Minibinder mutants against a bacterial Mrr domain protein

The binder covered an arginine-rich surface of a bacterial type IV restriction endonuclease Mrr domain-containing protein, where a helical stretch with exposed aromatic side chains lay beside positively charged loops. All structures and effects on binding described here were computed, not measured.

Target sequence: MDQMDHDLGELKDDILERRYRERAFAYFSPLVRRAHVVWGDELAALLEEAVEQGLLLQEEADEVALADVLVRGRRREDGTQVYLVVEVSWGVGISDVQRAGRRASLLAKTGTPTVPMVAGQWISEEAADLGRKMKVRQLIDRRAVSPDSP

Starting binder, 88 residues: SAREEFRELFRGYTPEETAAIFLDNVAELAERGDEDALEAFRYLVNEHREELGLDEPISAEDIERLAAVVAEEDDAIELVEAVARIRR

Co-folded model of the target and the binder:
Amino acid sequence: MDQMDHDLGELKDDILERRYRERAFAYFSPLVRRAHVVWGDELAALLEEAVEQGLLLQEEADEVALADVLVRGRRREDGTQVYLVVEVSWGVGISDVQRAGRRASLLAKTGTPTVPMVAGQWISEEAADLGRKMKVRQLIDRRAVSPDSP
Amino acid sequence: SAREEFRELFRGYTPEETAAIFLDNVAELAERGDEDALEAFRYLVNEHREELGLDEPISAEDIERLAAVVAEEDDAIELVEAVARIRR
């Protein structure tokens, strides 16, 4: 029973993650124009170049590669290129917020600004508080939530 | 259906926001050949045609021309302006 509940949770997370990748334009457009998901060979090439240029250690690149969704787009206020670094979980916890922040900080070493984000159906109060403190954006129940909310 | 999916995805956006997102993404959707998404999105935008100030609905034939206009613009462009360009 516990193994089956664990497997169902992983399936929910996988389905949700796929949804954010396939419909990124609907979910991330409040933050960026022309949202483009970077994955597969494109992601590998980005990270390989960063390591070859000495911007990331291989182990840092490997950690960024574990991000659930990576979105490149143009910031609405000034048109500059940014990356959204998104951790997806059905129920968002503190560790999801921490991973988003860390992976966004690592990717920022490549010279392009990054925005850490968590996305899911619900978020614990503790994770929401941490996200506000760390400036990690929250997209909960298909809604973007400002990180500056009191 | 795709139309129902898009209505749900965009229920929290204004007509103006929906149109802006449509225009920003029409080129990528066309490039990857996602015809169901393009049709559903265009239908959704056309439901707001009067609010958006469009004299005529956006047709399936307009998509390639809209994509071309957007591909050459670095700055955001209003949907009504993009449509005006392809019709002149």
């Amino acid at each position: 029973m516990d193994q089956m509940d664990h497997d169902l949770g992983e399936l929910k997370d996988d389905i949700l993650e796929r949804r954010y990748r396939e419909r990124a334009f609907a979910y991330f457009s409040p933050l960026v124009r022309r949202a483009h998901v970077v994955w597969g060979d494109e992601l590998a090439a980005l990270l390989e170049e960063a390591v070859e240029q000495g911007l990331l250690l291989q182990e840092e690149a490997d950690e960024v590669a574990l991000a659930d969704v990576l979105v490149r787009g143009r910031r609405r206020e000034d048109g500059t290129q940014v990356y959204l670094v998104v951790e997806v979980s059905w129920g968002v916890g503190i560790s999801d917020v921490q991973r988003a922040g860390r992976r966004a900080s690592l990717l920022a070493k490549t010279g392009t600004p990054t925005v850490p984000m968590v996305a899911g159906q619900w978020i614990s109060e503790e994770a929401a508080d941490l996200g506000r403190k760390m400036k990690v954006r929250q997209l909960i129940d298909r809604r973007a939530v400002s990180p500056d909310s009191p | 259906s795709a139309r129902e999916e898009f209505r749900e995805l965009f229920r929290g956006y204004t007509p103006e926001e929906t149109a802006a997102i449509f225009l920003d993404n029409v080129a990528e959707l066309a490039e990857r050949g996602d015809e169901d998404a393009l049709e559903a999105f265009r239908y959704l935008v056309n439901e707001h045609r009067e609010e958006l100030g469009l004299d005529e609905p956006i047709s399936a034939e307009d998509i390639e021309r809209l994509a071309a206009v957007v591909a050459e613009e670095d700055d955001a462009i209003e949907l009504v302006e993009a449509v005006a360009r392809i019709r002149r």

At the start, binder Phe6, Phe10, Ile21, Asn25, Leu29 and Phe41 gathered around target Phe25, while acidic binder residues paired with target Arg23, Arg33 and Arg142. Every swap was made in the binder, and each mutant was compared with the template, meaning the best design up to that point.

Asp74Glu lengthened an acidic loop residue that had no lasting contact with the target. Predicted affinity improved, and the mutant became the template. The glutamate only grazed target Arg34 and Arg74. Its longer reach toward these positive charges may have helped, but the contacts explained little.

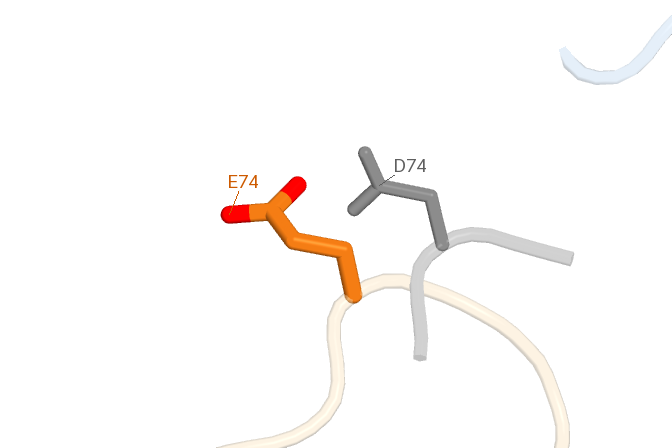
Binder swap Asp74Glu, with the old side chain gray and the new one orange; target residues, blue in close-ups, were too distant to draw here. Each close-up shows one of several predicted models, with close polar atoms joined by dashes; the text goes by what most predictions agree on, which may be fewer bonds.

Tyr13Met, Leu29Phe and Glu56Asp came together. Binder loop residue Tyr13 had hydrogen-bonded to the backbone of target Ala26 and rested against target Pro30, binder Leu29 in helix 2 had touched target Phe25, and binder Glu56 had no steady partner. With these swaps, affinity was expected to fall sharply. The binder could not be placed reliably. A lost hydrogen bond or crowding around target Phe25 could have been responsible.

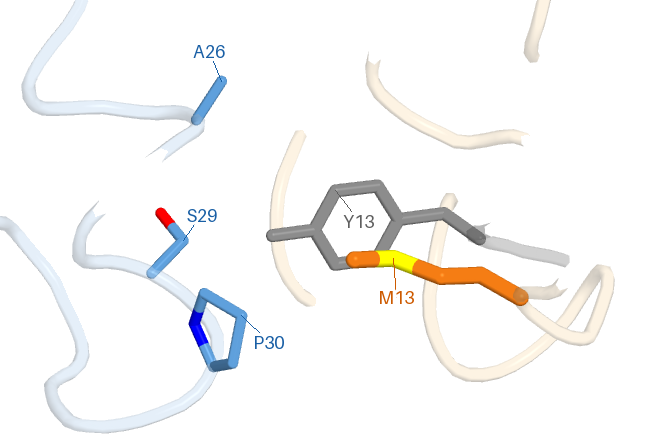
Binder swap Tyr13Met, with target Ala26, Ser29 and Pro30.

Val26Leu changed a helix 2 residue with no regular target contact, and Ala76Asp a loop residue that brushed target Arg33. The pair strengthened modelled binding and was carried forward. Binder Asp76 formed a salt bridge with target Arg33, binder Asp24 engaged target Arg33 and Arg34 more closely, and binder Phe22 replaced Phe10 against target Phe25. Binder Tyr13 lost its hold on target Ala26 and Pro30. Either the charge pair or the repacking might have helped.

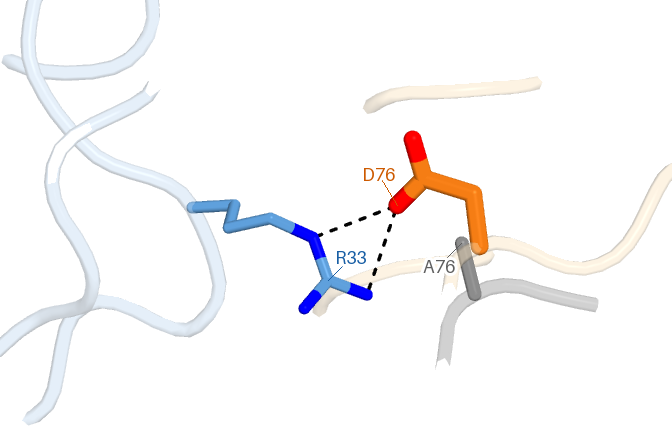
Binder swap Ala76Asp, with target Arg33.

Asp24Tyr and Arg32His in helix 2 were combined with Ala37Leu in helix 3. The aspartate had formed salt bridges and hydrogen bonds with the target's Arg33–Arg34 segment, the arginine had bonded to the backbone of target Glu22, and the alanine had skimmed target Phe25. The computed verdict on binding was much worse. No dependable complex emerged, plausibly because a bulky, neutral ring could not replace the aspartate's charge, though the other swaps may have contributed.

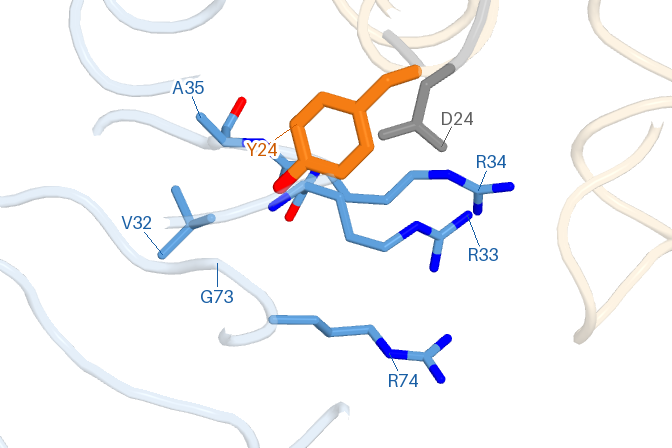
Binder swap Asp24Tyr, overlaid on the template's position, with target residues including Arg33, Arg34 and Arg74.

Tyr13Leu and Asp24Lys replaced a tyrosine lightly touching target Ser29 and Pro30 and the aspartate paired with target Arg33 and Arg34. As a result, much predicted affinity was lost. The binding arrangement was uncertain, but repulsion between the lysine and those arginines was a likely cause.

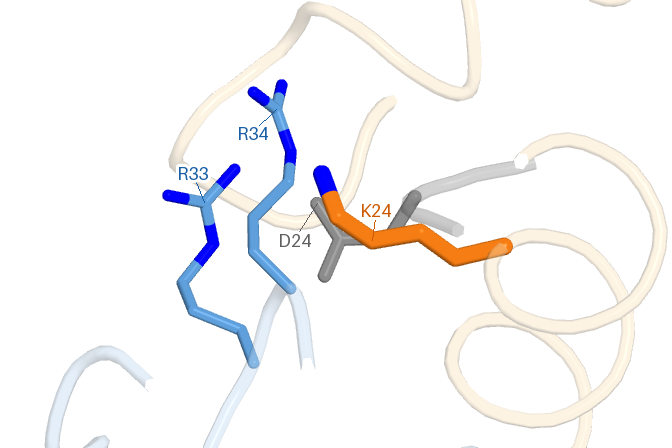
Binder swap Asp24Lys, overlaid on the template's position, with target Arg33 and Arg34.

Glu73Arg reversed the charge of a loop residue whose backbone hydrogen-bonded to target Arg34. Computed affinity worsened greatly. The new arginine made only glancing contact there, and binder Asn25 lost a hydrogen bond to the backbone of target Ala35. Made alone, this swap suggested that positive charge was poorly tolerated beside the target's basic loop.

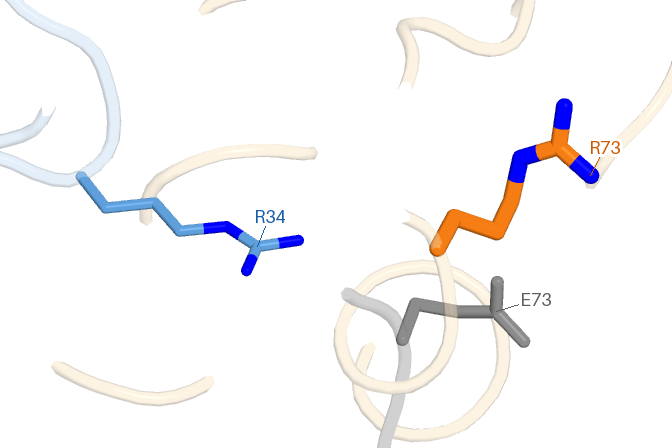
Binder swap Glu73Arg, with target Arg34.

Ala27Asp put an acid at a helix 2 position with no steady target partner. Affinity was predicted to stay about level, and the template was kept. The aspartate formed a salt bridge with target Arg34, while the backbone of binder Glu73 lost its bond to that residue, so one interaction may have offset the other.

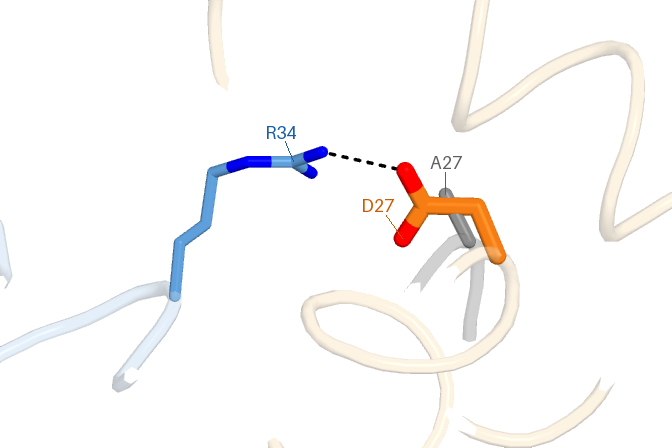
Binder swap Ala27Asp, with target Arg34.

Ala27Asp returned alongside Arg49Leu in helix 3 and the reversion Asp76Ala. Of the old residues, only binder Asp76 had a lasting contact, its salt bridge to target Arg33. The combination strengthened predicted binding and became the template. Binder Asp27 and Ala76 merely brushed target Arg34 and Arg33, respectively, binder Leu49 found no steady partner, and binder Asp24 gave up some contact with those arginines. The contacts did not explain the gain, but the bridge from position 76 was evidently dispensable here.

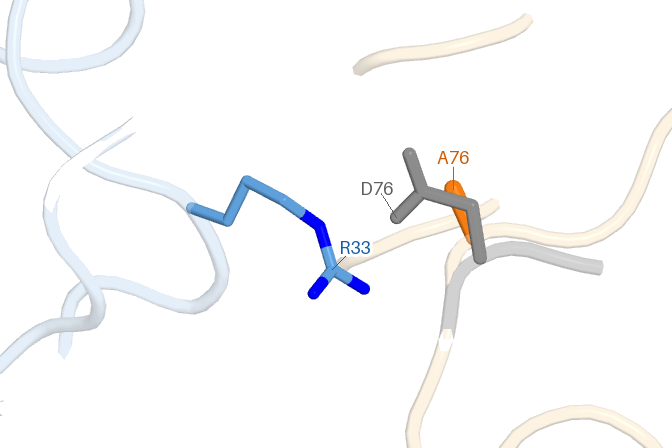
Binder swap Asp76Ala, with target Arg33.

Arg11Gln, Phe22Met and Val70Glu altered a loop arginine lying against the like-charged target Arg143, a helix 2 ring touching target Phe25, and a helix 4 valine whose backbone bonded to target Arg34. Modelled binding held roughly steady, and the swaps were not adopted. The glutamine left the interface, the methionine kept the ring's contact, and the glutamate added a salt bridge to target Arg34. Any benefit may have been cancelled as binder Glu8 parted from target Arg143 and binder Ile21 from target Phe25.

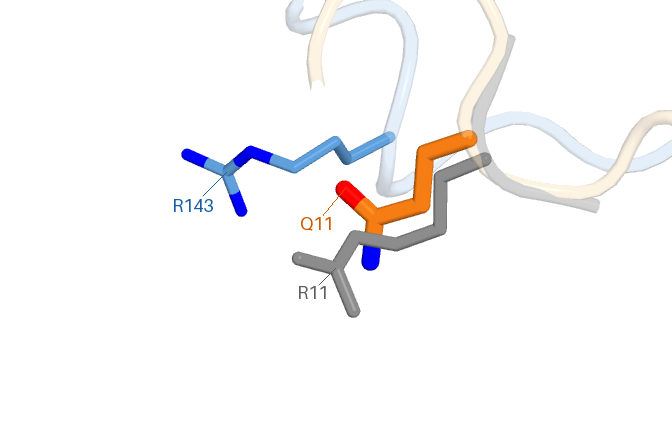
Binder swap Arg11Gln, with target Arg143.

Phe10Tyr, Arg32His and Asp34Asn changed a helix 1 ring resting on target Ala26, the arginine bonded to the backbone of target Glu22, and a loop acid paired with target Arg23. A large loss of computed affinity followed. With no trustworthy placement of the binder, the cause stayed open. A missing salt bridge, a lost backbone bond or a hydroxyl in nonpolar surroundings could each have been costly.

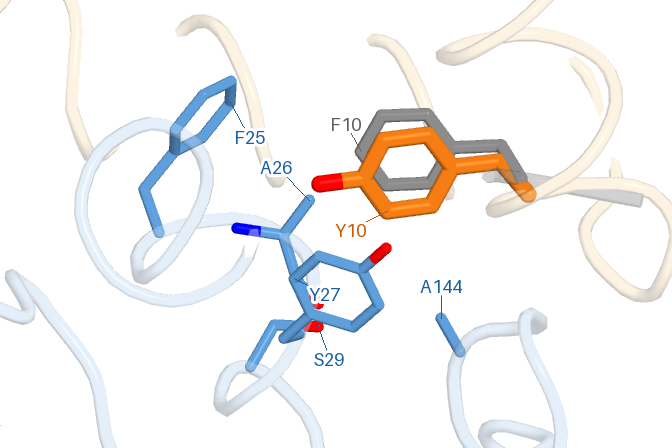
Binder swap Phe10Tyr, overlaid on the template's position, with target residues including Phe25, Ala26 and Tyr27.

Phe22Val, Asp24Trp and Glu73Trp shrank a side chain touching target Phe25 and put large rings in place of acids at the target's Arg33–Arg34 segment. Predicted affinity worsened severely. The complex was left poorly defined, perhaps because bulk had replaced complementary charge while the nonpolar packing was thinned.

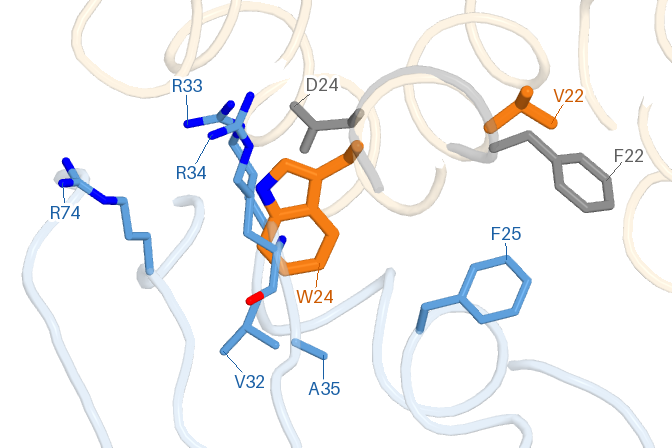
Binder swaps Asp24Trp and Phe22Val, overlaid on the template's position, with target residues including Phe25, Arg33 and Arg34.

Phe6Tyr added a hydroxyl to a helix 1 ring lying against target Arg23 and Phe25, while Tyr13Phe removed one from a residue that by then touched target Val145 and bonded to its backbone. Affinity was expected to decrease. Binder Tyr6 kept the old contacts, but binder Phe13 only grazed target Ser29, and salt bridges to target Arg23 and Arg143 disappeared. These polar losses probably outweighed a new contact between binder Ala37 and target Phe25, though neither swap was tested alone.

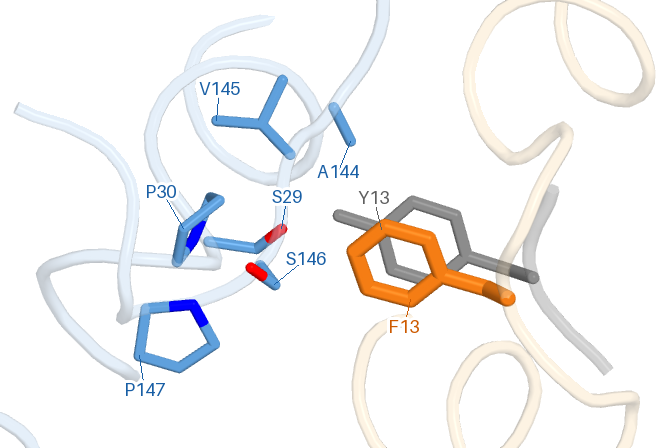
Binder swap Tyr13Phe, with target residues including Ser29, Pro30 and Val145.

Arg11Lys kept the positive charge of the loop residue lying against target Arg143. It left modelled binding essentially unchanged and was not retained. The lysine had no lasting contact, and binder Glu8 lost its bridge to target Arg143, possibly offsetting any relief from repulsion.

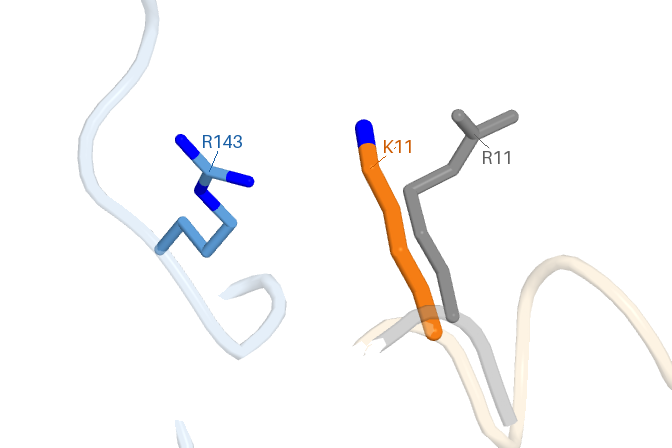
Binder swap Arg11Lys, with target Arg143.

Glu74Asp restored the original loop residue where the glutamate's backbone had bonded to target Arg33. The computed verdict was little change in binding, so the glutamate stayed. The aspartate kept that bond and added a salt bridge and a backbone hydrogen bond to target Arg74, while binder Glu8 lost its bridge to target Arg143. The longer acid's earlier advantage apparently depended on the surrounding sequence.

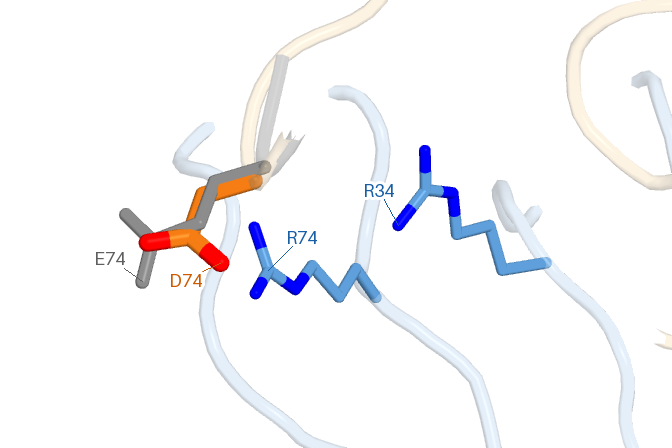
Binder swap Glu74Asp, with target Arg34 and Arg74.

Glu17Leu, Asp24Leu and Glu73Tyr each removed an acid. Binder Glu17 in helix 2 had no steady partner, whereas the others held the target's Arg33–Arg34 segment. Predicted affinity dropped steeply as a result. No reliable binding arrangement was found. Since leucine is close to aspartate in size, lost charge seemed a likelier common thread among the position 24 mutants than bulk alone.

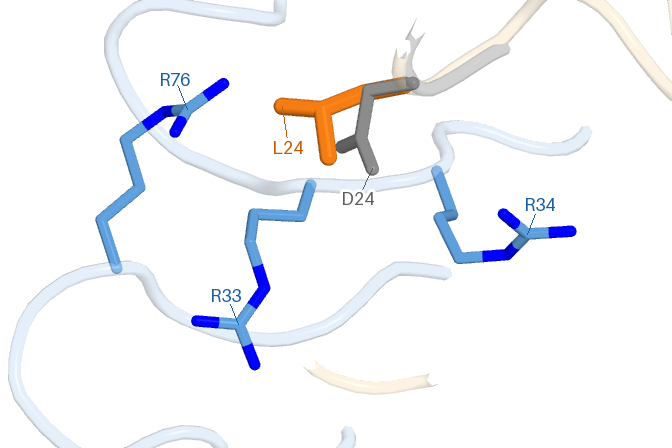
Binder swap Asp24Leu, with target Arg33, Arg34 and Arg76.

Leu9Ala, Glu28Thr and Val70Asp were made together. The helix 1 leucine had touched target Arg23 and Tyr27 and shared a backbone hydrogen bond with target Ala144, the helix 2 glutamate had bonded to target His36, and the valine's backbone to target Arg34. Computed affinity worsened. The binder shifted, with the alanine retaining only target Tyr27 and the threonine just reaching target Arg34. Binder Asp70 took over the bridge to that arginine from binder Asp24, and binder Arg11 paired with target Asp141. The new charge pairs seemingly could not repay what the shorter side chains had lost.

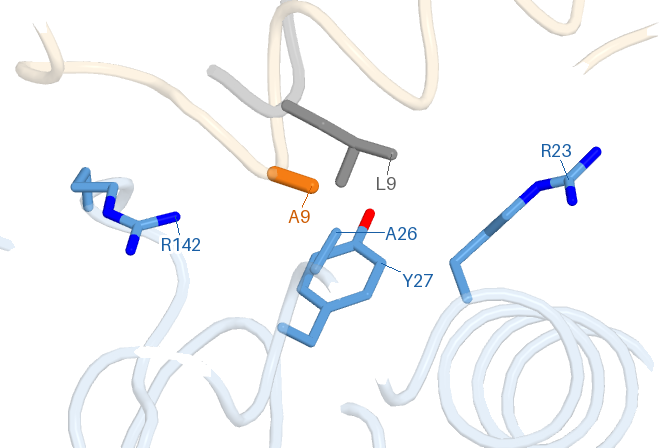
Binder swap Leu9Ala, with target Arg23, Ala26, Tyr27 and Arg142.

The best design overall was the template produced by Ala27Asp, Arg49Leu and Asp76Ala. It differed from the start by Val26Leu, Ala27Asp, Arg49Leu and Asp74Glu, and was predicted to bind far better, with a confidently modelled interface.

Final binder: SAREEFRELFRGYTPEETAAIFLDNLDELAERGDEDALEAFRYLVNEHLEELGLDEPISAEDIERLAAVVAEEEDAIELVEAVARIRR

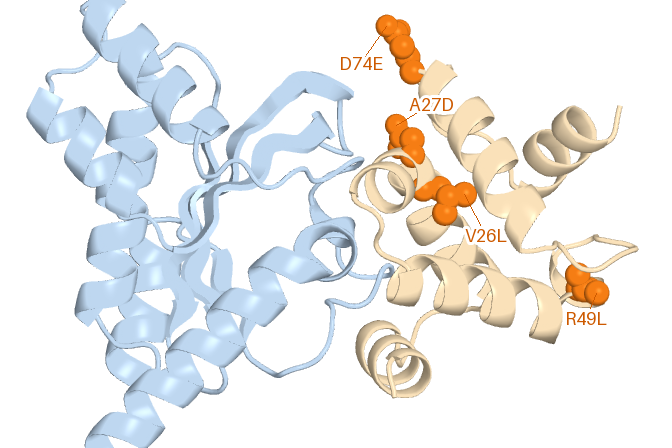
The whole final complex, with the target pale blue, the binder pale orange and side chains differing from the start as orange spheres.

Overall, the predictions favored a largely nonpolar center flanked by acids. Binder Phe6, Ile21, Phe22, Asn25 and Leu29 surrounded target Phe25, with methionine tolerated at position 22 in one combination, and binder Leu9 and Phe10 extended the packing to target Tyr27 and Ala26. Binder Glu5 and Asp34 paired with target Arg23, and binder Glu8 with target Arg143, while binder Tyr13 and Glu28 supplied hydrogen bonds. Target Arg33 and Arg34 were held by binder Asp24 and the backbone at binder positions 70, 73 and 74.

The predictions favored keeping acids at binder positions 24 and 73, either acid at 74, tyrosine at 13 and a sizeable hydrophobic side chain at 9, although the evidence for 9, 13 and 24 came only from combined swaps. Extra salt bridges brought no dependable gain. The changes to avoid were trimming or crowding the nonpolar center and, most clearly, replacing the acids at 24 and 73 with positive or hydrophobic side chains.